Student: The target is a bacterial HTH arsR-type domain-containing protein, with this sequence: MVNYQTAVLDRTFAALADPTRRALLARLDEEEGLTVSELARPFPVSLPAIMKHLDVLSDAGLIERTKTGRTVTCQLKAAPMEQAMNWLARYERYWTEQLDRLAAFLEEDSWQANPASPSSGASKRRRRSSSRPGRSRKK

The starting binder is a nanobody: QVQLVESGGGLVQAGGSLRLSCAASGSSTLYARMGWYRQAPGKQRELVAAIGLLGALKYADSVKGRFTLSRDNAKNTVYLQMNSLKPEDTAVYYCNVKDDEEYWGQGTQVTVSS

Structure prediction before any mutation:
């Protein structure tokens, strides 16, 4: 059985994997409450093709269509977009953690030049050069 | 659920600058359409500037080139930098946040004297 949250996430990314659908979302992000006709106007595709794209976006929960009389307007929905952003943010936290580990490792480098001193603010610290000529290539 | 904290309004001479801020708090409001509307006495509330969920910026024609909207996503805060202020910019400025619900601030007065 497909996990509901996995299925929602899959539909969201599948819906986003089309340049026309991304452009439709960008236009809805800029202008609130566009009718389907207004939304479709700048696109070089037929209105029925736009409607199919809007169906895909609606099925993914990325837009909601509201009918008032004979007029249908579209608006962005936050929840599925937030879920996708949260999934992607996992990778941002991962890279932030790797950069933090690298920063901590670099602070330890001062120990190699002078084992008793830290490396941060190193302009005031000088390596004592009492090591023998022909020093090893070891780390 | 969403709570809006506005600041930065006040009295300023023409040609001056102000910076409005609006911090949105609420655990489910990570990314929303955020912006500023204004209402002068006897006039309808009008859009000043908004930034959409995906980052699209929209400005009223009367403020383009003078006002700059920005957002700090980590703080869920939107800023309106208002430069080259004119007496016509005098109004109550309202923060607006919209996700699945729409929220309004209490408003902050901006007064531009000649």
């Amino acid at each position: 059985m497909v996990n509901y949250q996995t299925a929602v996430l899959d539909r969201t990314f599948a819906a986003l994997a089309d340049p026309t659908r991304r452009a439709l979302l960008a236009r809805l992000d800029e202008e609130e409450g566009l009718t389907v006709s207004e939304l479709a106007r700048p696109f070089p595709v037929s209105l029925p093709a736009i409607m199919k794209h809007l169906d895909v976006l609606s099925d993914a929960g990325l837009i909601e269509r509201t009918k008032t009389g004979r007029t249908v307007t579209c608006q962005l929905k936050a929840a599925p977009m937030e879920q996708a952003m949260n999934w992607l943010a996992r990778y941002e936290r991962y890279w932030t953690e790797q950069l933090d580990r690298l920063a901590a490792f670099l602070e330890e480098d001062s120990w190699q030049a002078n084992p008793a001193s830290p490396s941060s603010g190193a302009s005031k610290r000088r390596r004592r050069s009492s090591s023998r000529p022909g020093r090893s290539r070891k780390k | 659920q969403v709570q809006l904290v506005e600041s930065g309004g006040g009295l300023v001479q023409a040609g001056g600058s102000l910076r409005l801020s609006c911090a949105a708090s609420g655990s489910s409001t990570l990314y929303a359409r955020m912006g500023w509307y204004r209402q002068a006495p006897g006039k309808q509330r009008e859009l000043v500037a908004a930034i959409g969920l995906l980052g699209a910026l929209k400005y009223a024609d009367s403020v383009k080139g003078r006002f700059t909207l920005s957002r700090d996503n980590a703080k869920n805060t939107v800023y309106l930098q208002m430069n080259s202020l004119k007496p016509e910019d005098t109004a109550v400025y309202y923060c607006n946040v919209k996700d699945d619900e729409e929220y309004w601030g209490q408003g902050t007065q901006v007064t531009v004297s000649s």

Where do they meet?

Tutor: At a largely acidic patch. The binder's CDR2 backbone hydrogen bonds to target Asp29, while binder Arg33, Lys58 and Lys98 form salt bridges with target Glu31 or Glu32. Binder Asp100 pairs with target Lys77, and binder Tyr31 rests against target Met85. Numbering runs sequentially along each chain, without an antibody scheme. All structures and binding effects here are computed predictions, not laboratory measurements.

Student: What does G52H do in CDR2?

Tutor: It ranks far lower than the start and is dropped. Gly52 only grazes target Asp29, and the variant cannot be placed reliably on the target. A histidine ring may be hard to accommodate in this design's pose.

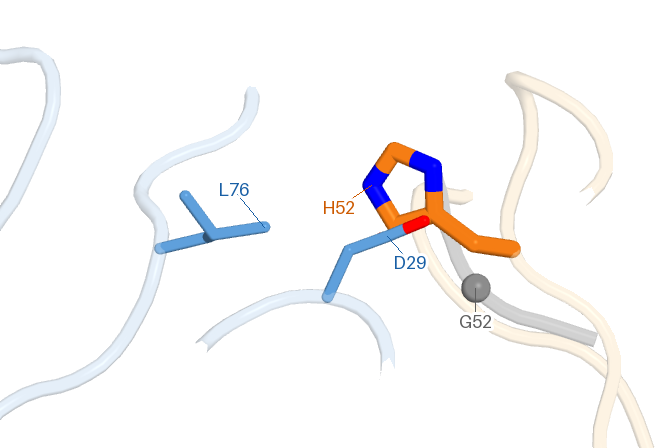
G52H is overlaid on the earlier pose near target Asp29 and Leu76, with the old side chain gray, the new one orange and target residues blue. Each close-up shows one of several predicted models, with close polar atoms joined by dashes; the description keeps to bonds found in a majority of the models.

Student: And K58F, also in CDR2?

Tutor: That is expected to hurt, so lysine stays. Lys58 lies against target Glu31 and forms a salt bridge with it, whereas the variant has no dependable pose. Losing the charge pair is a likely cause.

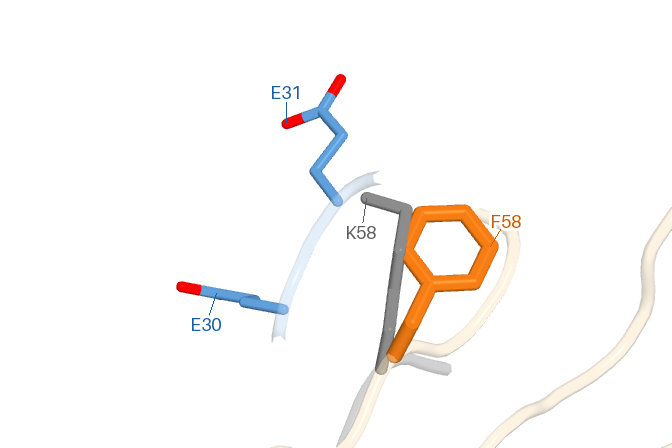
K58F is shown with target Glu30 and Glu31.

Student: What about S28N in CDR1 with L53I in CDR2?

Tutor: The pair ranks about level and is not kept. Binder position 28 loses its faint contact with target Glu82. Ile53 keeps the backbone hydrogen bond to target Asp29 but leans on Leu76 and Ala78 instead of Met81, and binder Lys58 stops packing against target Glu31. These changes may offset each other.

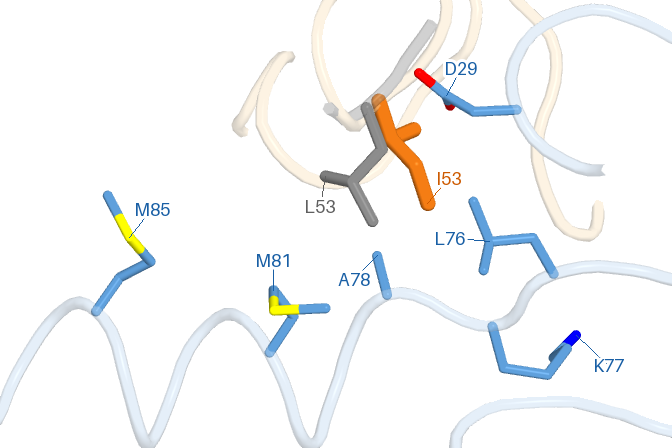
L53I is shown with target residues including Asp29, Leu76, Ala78 and Met81.

Student: How does S28D fare?

Tutor: Predicted binding is essentially unchanged, and serine stays. Aspartate puts a negative charge near target Glu82, which serine only brushes. Like charges repel, but this position may be too peripheral for that to matter.

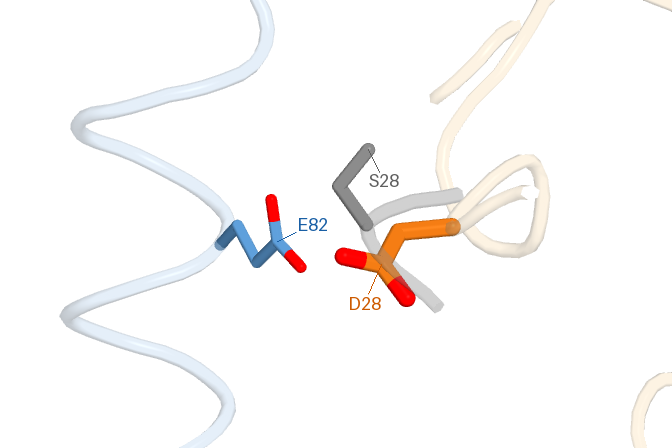
S28D is shown beside target Glu82.

Student: What happens with D99T in CDR3?

Tutor: It comes out ahead in the prediction and becomes the best design so far. Asp99 hardly reaches target Ala78, and Thr99 makes no lasting contact. However, neighbouring Asp100 gains a hydrogen bond to the backbone of target Ala78, while binder Arg33 loses one to the backbone of target Asp29. The benefit may be indirect, through a better placed loop or less negative charge near an acidic target.

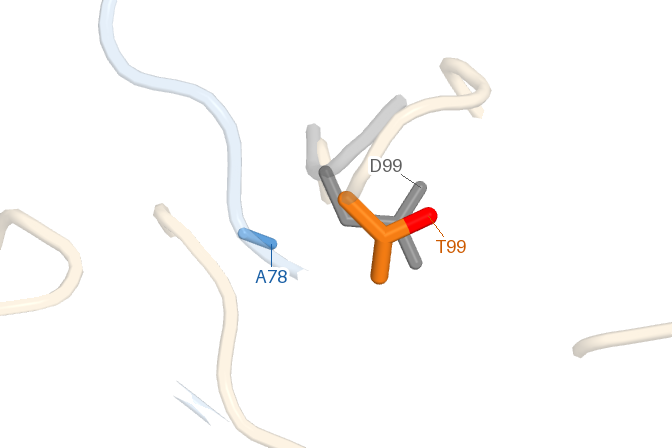
D99T is shown beside target Ala78.

Student: Building on that, what does A56F do in CDR2?

Tutor: It gives a poorer predicted binder and is set aside. Phenylalanine keeps alanine's contacts with target Asp29 and Glu30 and also reaches Ala26, and binder Lys58 now touches target Glu30. But binder Asp100 loses its new hydrogen bond, which may outweigh the extra packing.

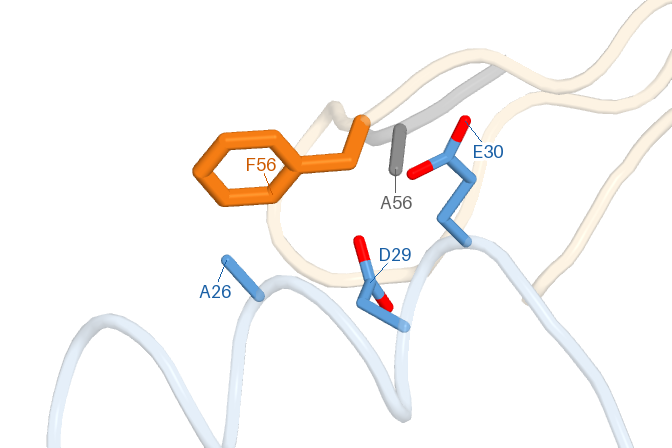
A56F is shown with target Ala26, Asp29 and Glu30.

Student: What about A32L in CDR1 together with G52H?

Tutor: This variant ranks higher, and both mutations are carried forward. Ala32 has no stable contact, but Leu32 settles against target Leu76 and Ala78, a good match for a hydrophobic side chain. His52 hydrogen bonds to the backbone of target Asp29 and lies against Asp29 and Glu32.

The pose also shifts. Binder Thr29 gains hydrogen bonds to target Glu82, and binder Leu30 reaches target Ala78 as binder Leu53 leaves it. Binder Tyr31 comes away from target Glu82 and Met85. G52H alone ranks far lower in the starting design, so its effect seems to depend on context. Perhaps Leu32 favors a pose with room for the ring, but Thr99 is now present too, and neither new mutation can take sole credit.

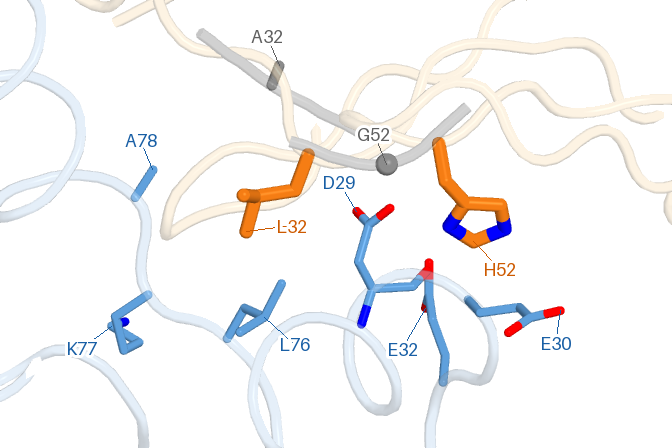
G52H and A32L are shown with target residues including Asp29, Glu32, Leu76 and Ala78.

Student: How does L54I in CDR2 compare with that design?

Tutor: It is expected to be a weaker binder and is not kept. Isoleucine retains leucine's contact with target Ala26 and its backbone hydrogen bond to Asp29, but no longer packs against Asp29. Branching near the backbone may fit poorly here. New links from binder Thr29 to target Asn86 and binder Lys98 to target Glu32 apparently do not compensate.

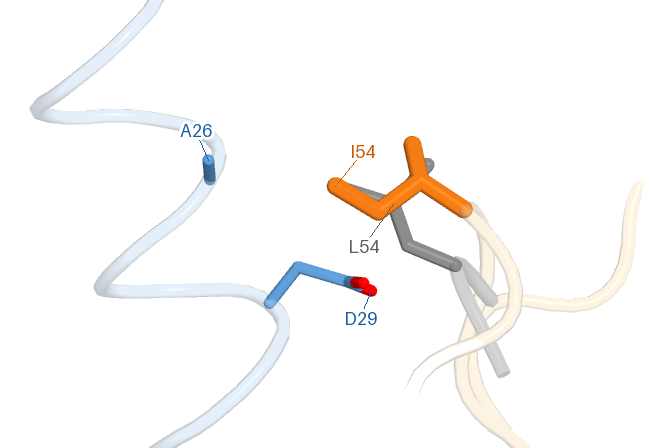
L54I is shown with target Ala26 and Asp29.

Student: And L53N next door?

Tutor: It falls far behind in the prediction, with no reliable pose, so leucine stays. Leu53 now holds target Asp29 only through its backbone, which asparagine could also do, so the contacts do not explain this. The earlier tolerance of isoleucine suggests that hydrophobic character matters.

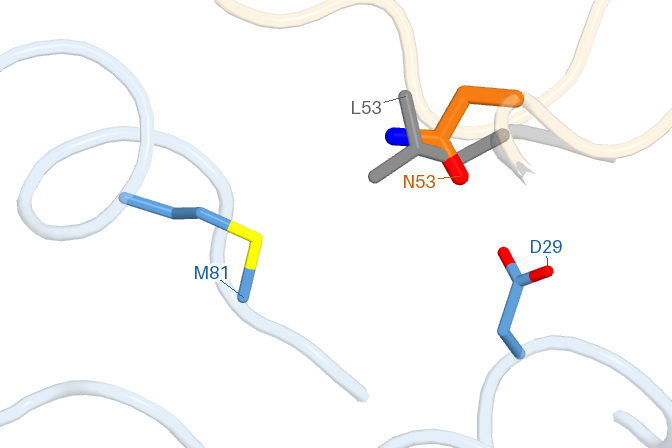
L53N is overlaid on the earlier pose near target Asp29 and Met81.

Student: What does D100G do in CDR3?

Tutor: It is expected to hurt greatly and is discarded. Asp100 packs against target Lys77 and Ala78, forms a salt bridge with Lys77, and hydrogen bonds to the backbone of Ala78 and Ala79. Glycine has no carboxylate to make those bonds, which probably explains why the variant finds no convincing pose.

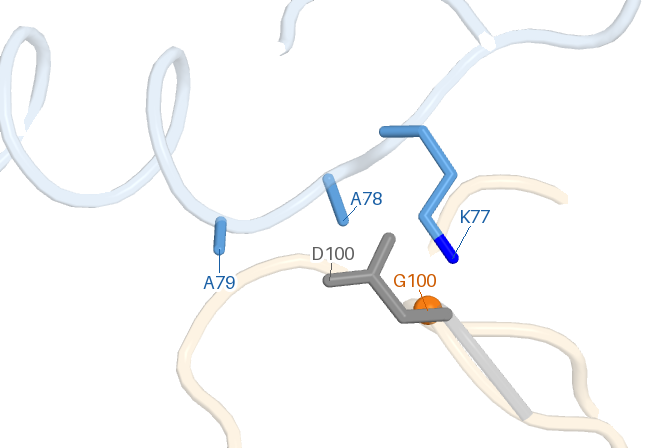
D100G is overlaid on the earlier pose near target Lys77, Ala78 and Ala79.

Student: What about S28K?

Tutor: It ranks about the same, so serine remains. Lysine could in principle pair with target Glu82, but like serine it only skims that residue. Neither charge at this position appears to matter much.

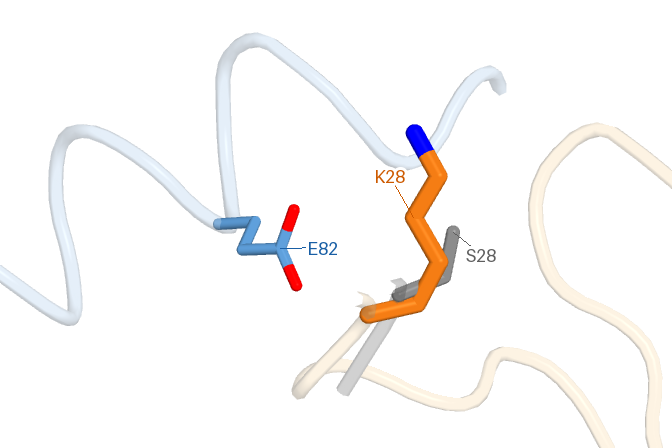
S28K is shown beside target Glu82.

Student: How does L54M fare?

Tutor: It is a better predicted binder and becomes the best design so far. Methionine keeps both the packing and the backbone hydrogen bond with target Asp29, while giving up Ala26. Binder Thr29 gains a hydrogen bond to target Asn86, and binder Ala56 loses touch with target Glu30. The Asn86 bond also appears with L54I, so it cannot be the whole explanation. A flexible, unbranched chain may simply fit better against Asp29.

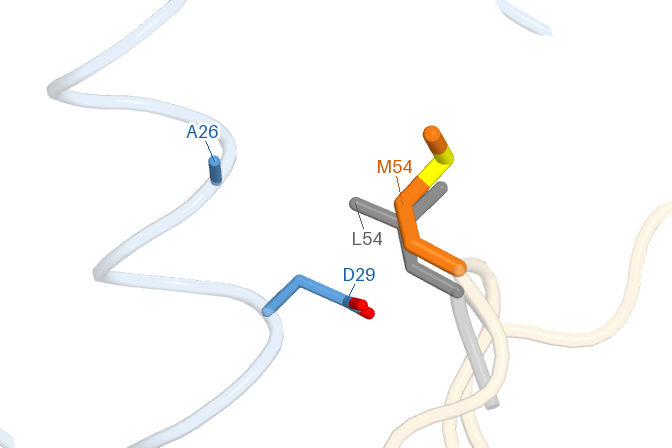
L54M is shown with target Ala26 and Asp29.

Student: And L30Y in CDR1?

Tutor: That ranks far lower, and leucine stays. Leu30 nestles among target Ala78, Met81, Glu82 and Met85, with a backbone hydrogen bond to Glu82. Tyrosine keeps only the packing against Glu82 and Met85, suggesting that it is too large or polar for this spot. Binder Thr29 and Asp100 also lose some contacts, though binder Ser28 gains a hydrogen bond to target Glu82 and binder Met54 reaches target Ala26.

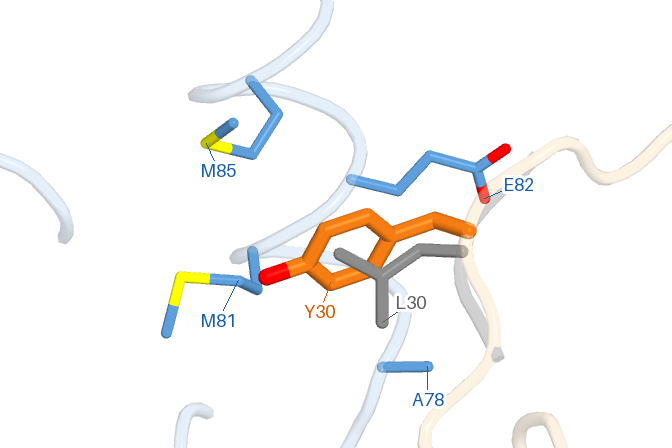
L30Y is shown with target Ala78, Met81, Glu82 and Met85.

Student: What happens with L53D and D100S together?

Tutor: The variant is a far poorer predicted binder and is dropped. It has no trustworthy pose. Serine cannot replace the salt bridge to target Lys77, and Asp53 would bring a negative charge near target Asp29. Either could be responsible, since other mutations at each position also rank far lower.

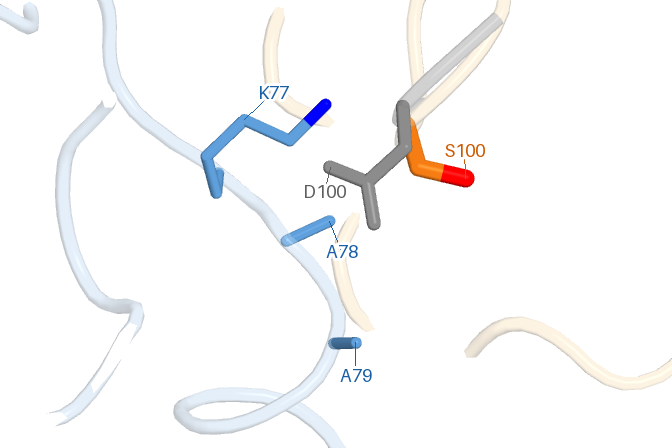
D100S is overlaid on the earlier pose near target Lys77, Ala78 and Ala79.

Student: What about T29S in CDR1 with M54L?

Tutor: The pair comes out behind in the prediction and is not kept. Serine preserves threonine's hydrogen bonds to target Glu82 but loses the packing there and the bond to Asn86. Leu54 regains target Ala26, yet it reverses an earlier favorable mutation, so the drop cannot be pinned on serine.

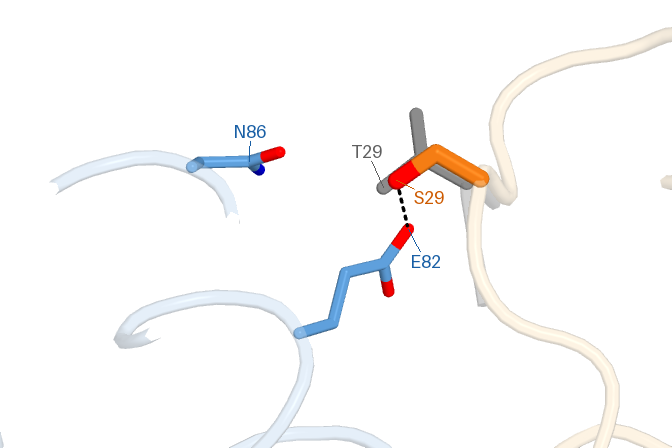
T29S is shown with target Glu82 and Asn86.

Student: Which design is best overall?

Tutor: The one carrying A32L, G52H, L54M and D99T. It ranks far higher than the start, and its interface is predicted with moderate confidence. Its sequence is: QVQLVESGGGLVQAGGSLRLSCAASGSSTLYLRMGWYRQAPGKQRELVAAIHLMGALKYADSVKGRFTLSRDNAKNTVYLQMNSLKPEDTAVYYCNVKTDEEYWGQGTQVTVSS

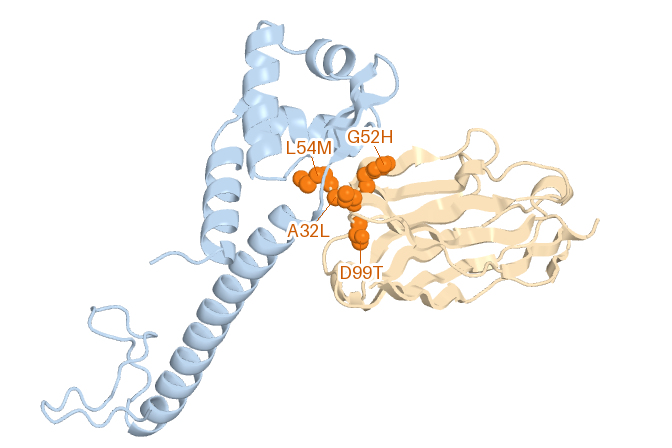
The final complex is shown with the target pale blue, the binder pale orange and the side chains that differ from the start as orange spheres.

Student: So what does this target want from a binder?

Tutor: Along target Asp29 to Glu32, the predictions favor positive charges at binder positions 33 and 58, plus CDR2 backbone hydrogen bonds to Asp29. They prefer a hydrophobic residue at binder position 53 and methionine at 54, with His52 favored in the company of Leu32 and Thr99.

Along target Leu76 to Asn86, they favor binder leucines at 30 and 32 against the hydrophobic surface, with Thr29 hydrogen bonding to target Glu82 and Asn86. Binder Asp100 supplies a carboxylate for target Lys77 and the nearby backbone, while binder position 28 tolerates varied polar residues.

The predictions argue against aromatic bulk at binder positions 30, 56 and 58, a polar residue at 53, isoleucine at 54, and removing the carboxylate at 100.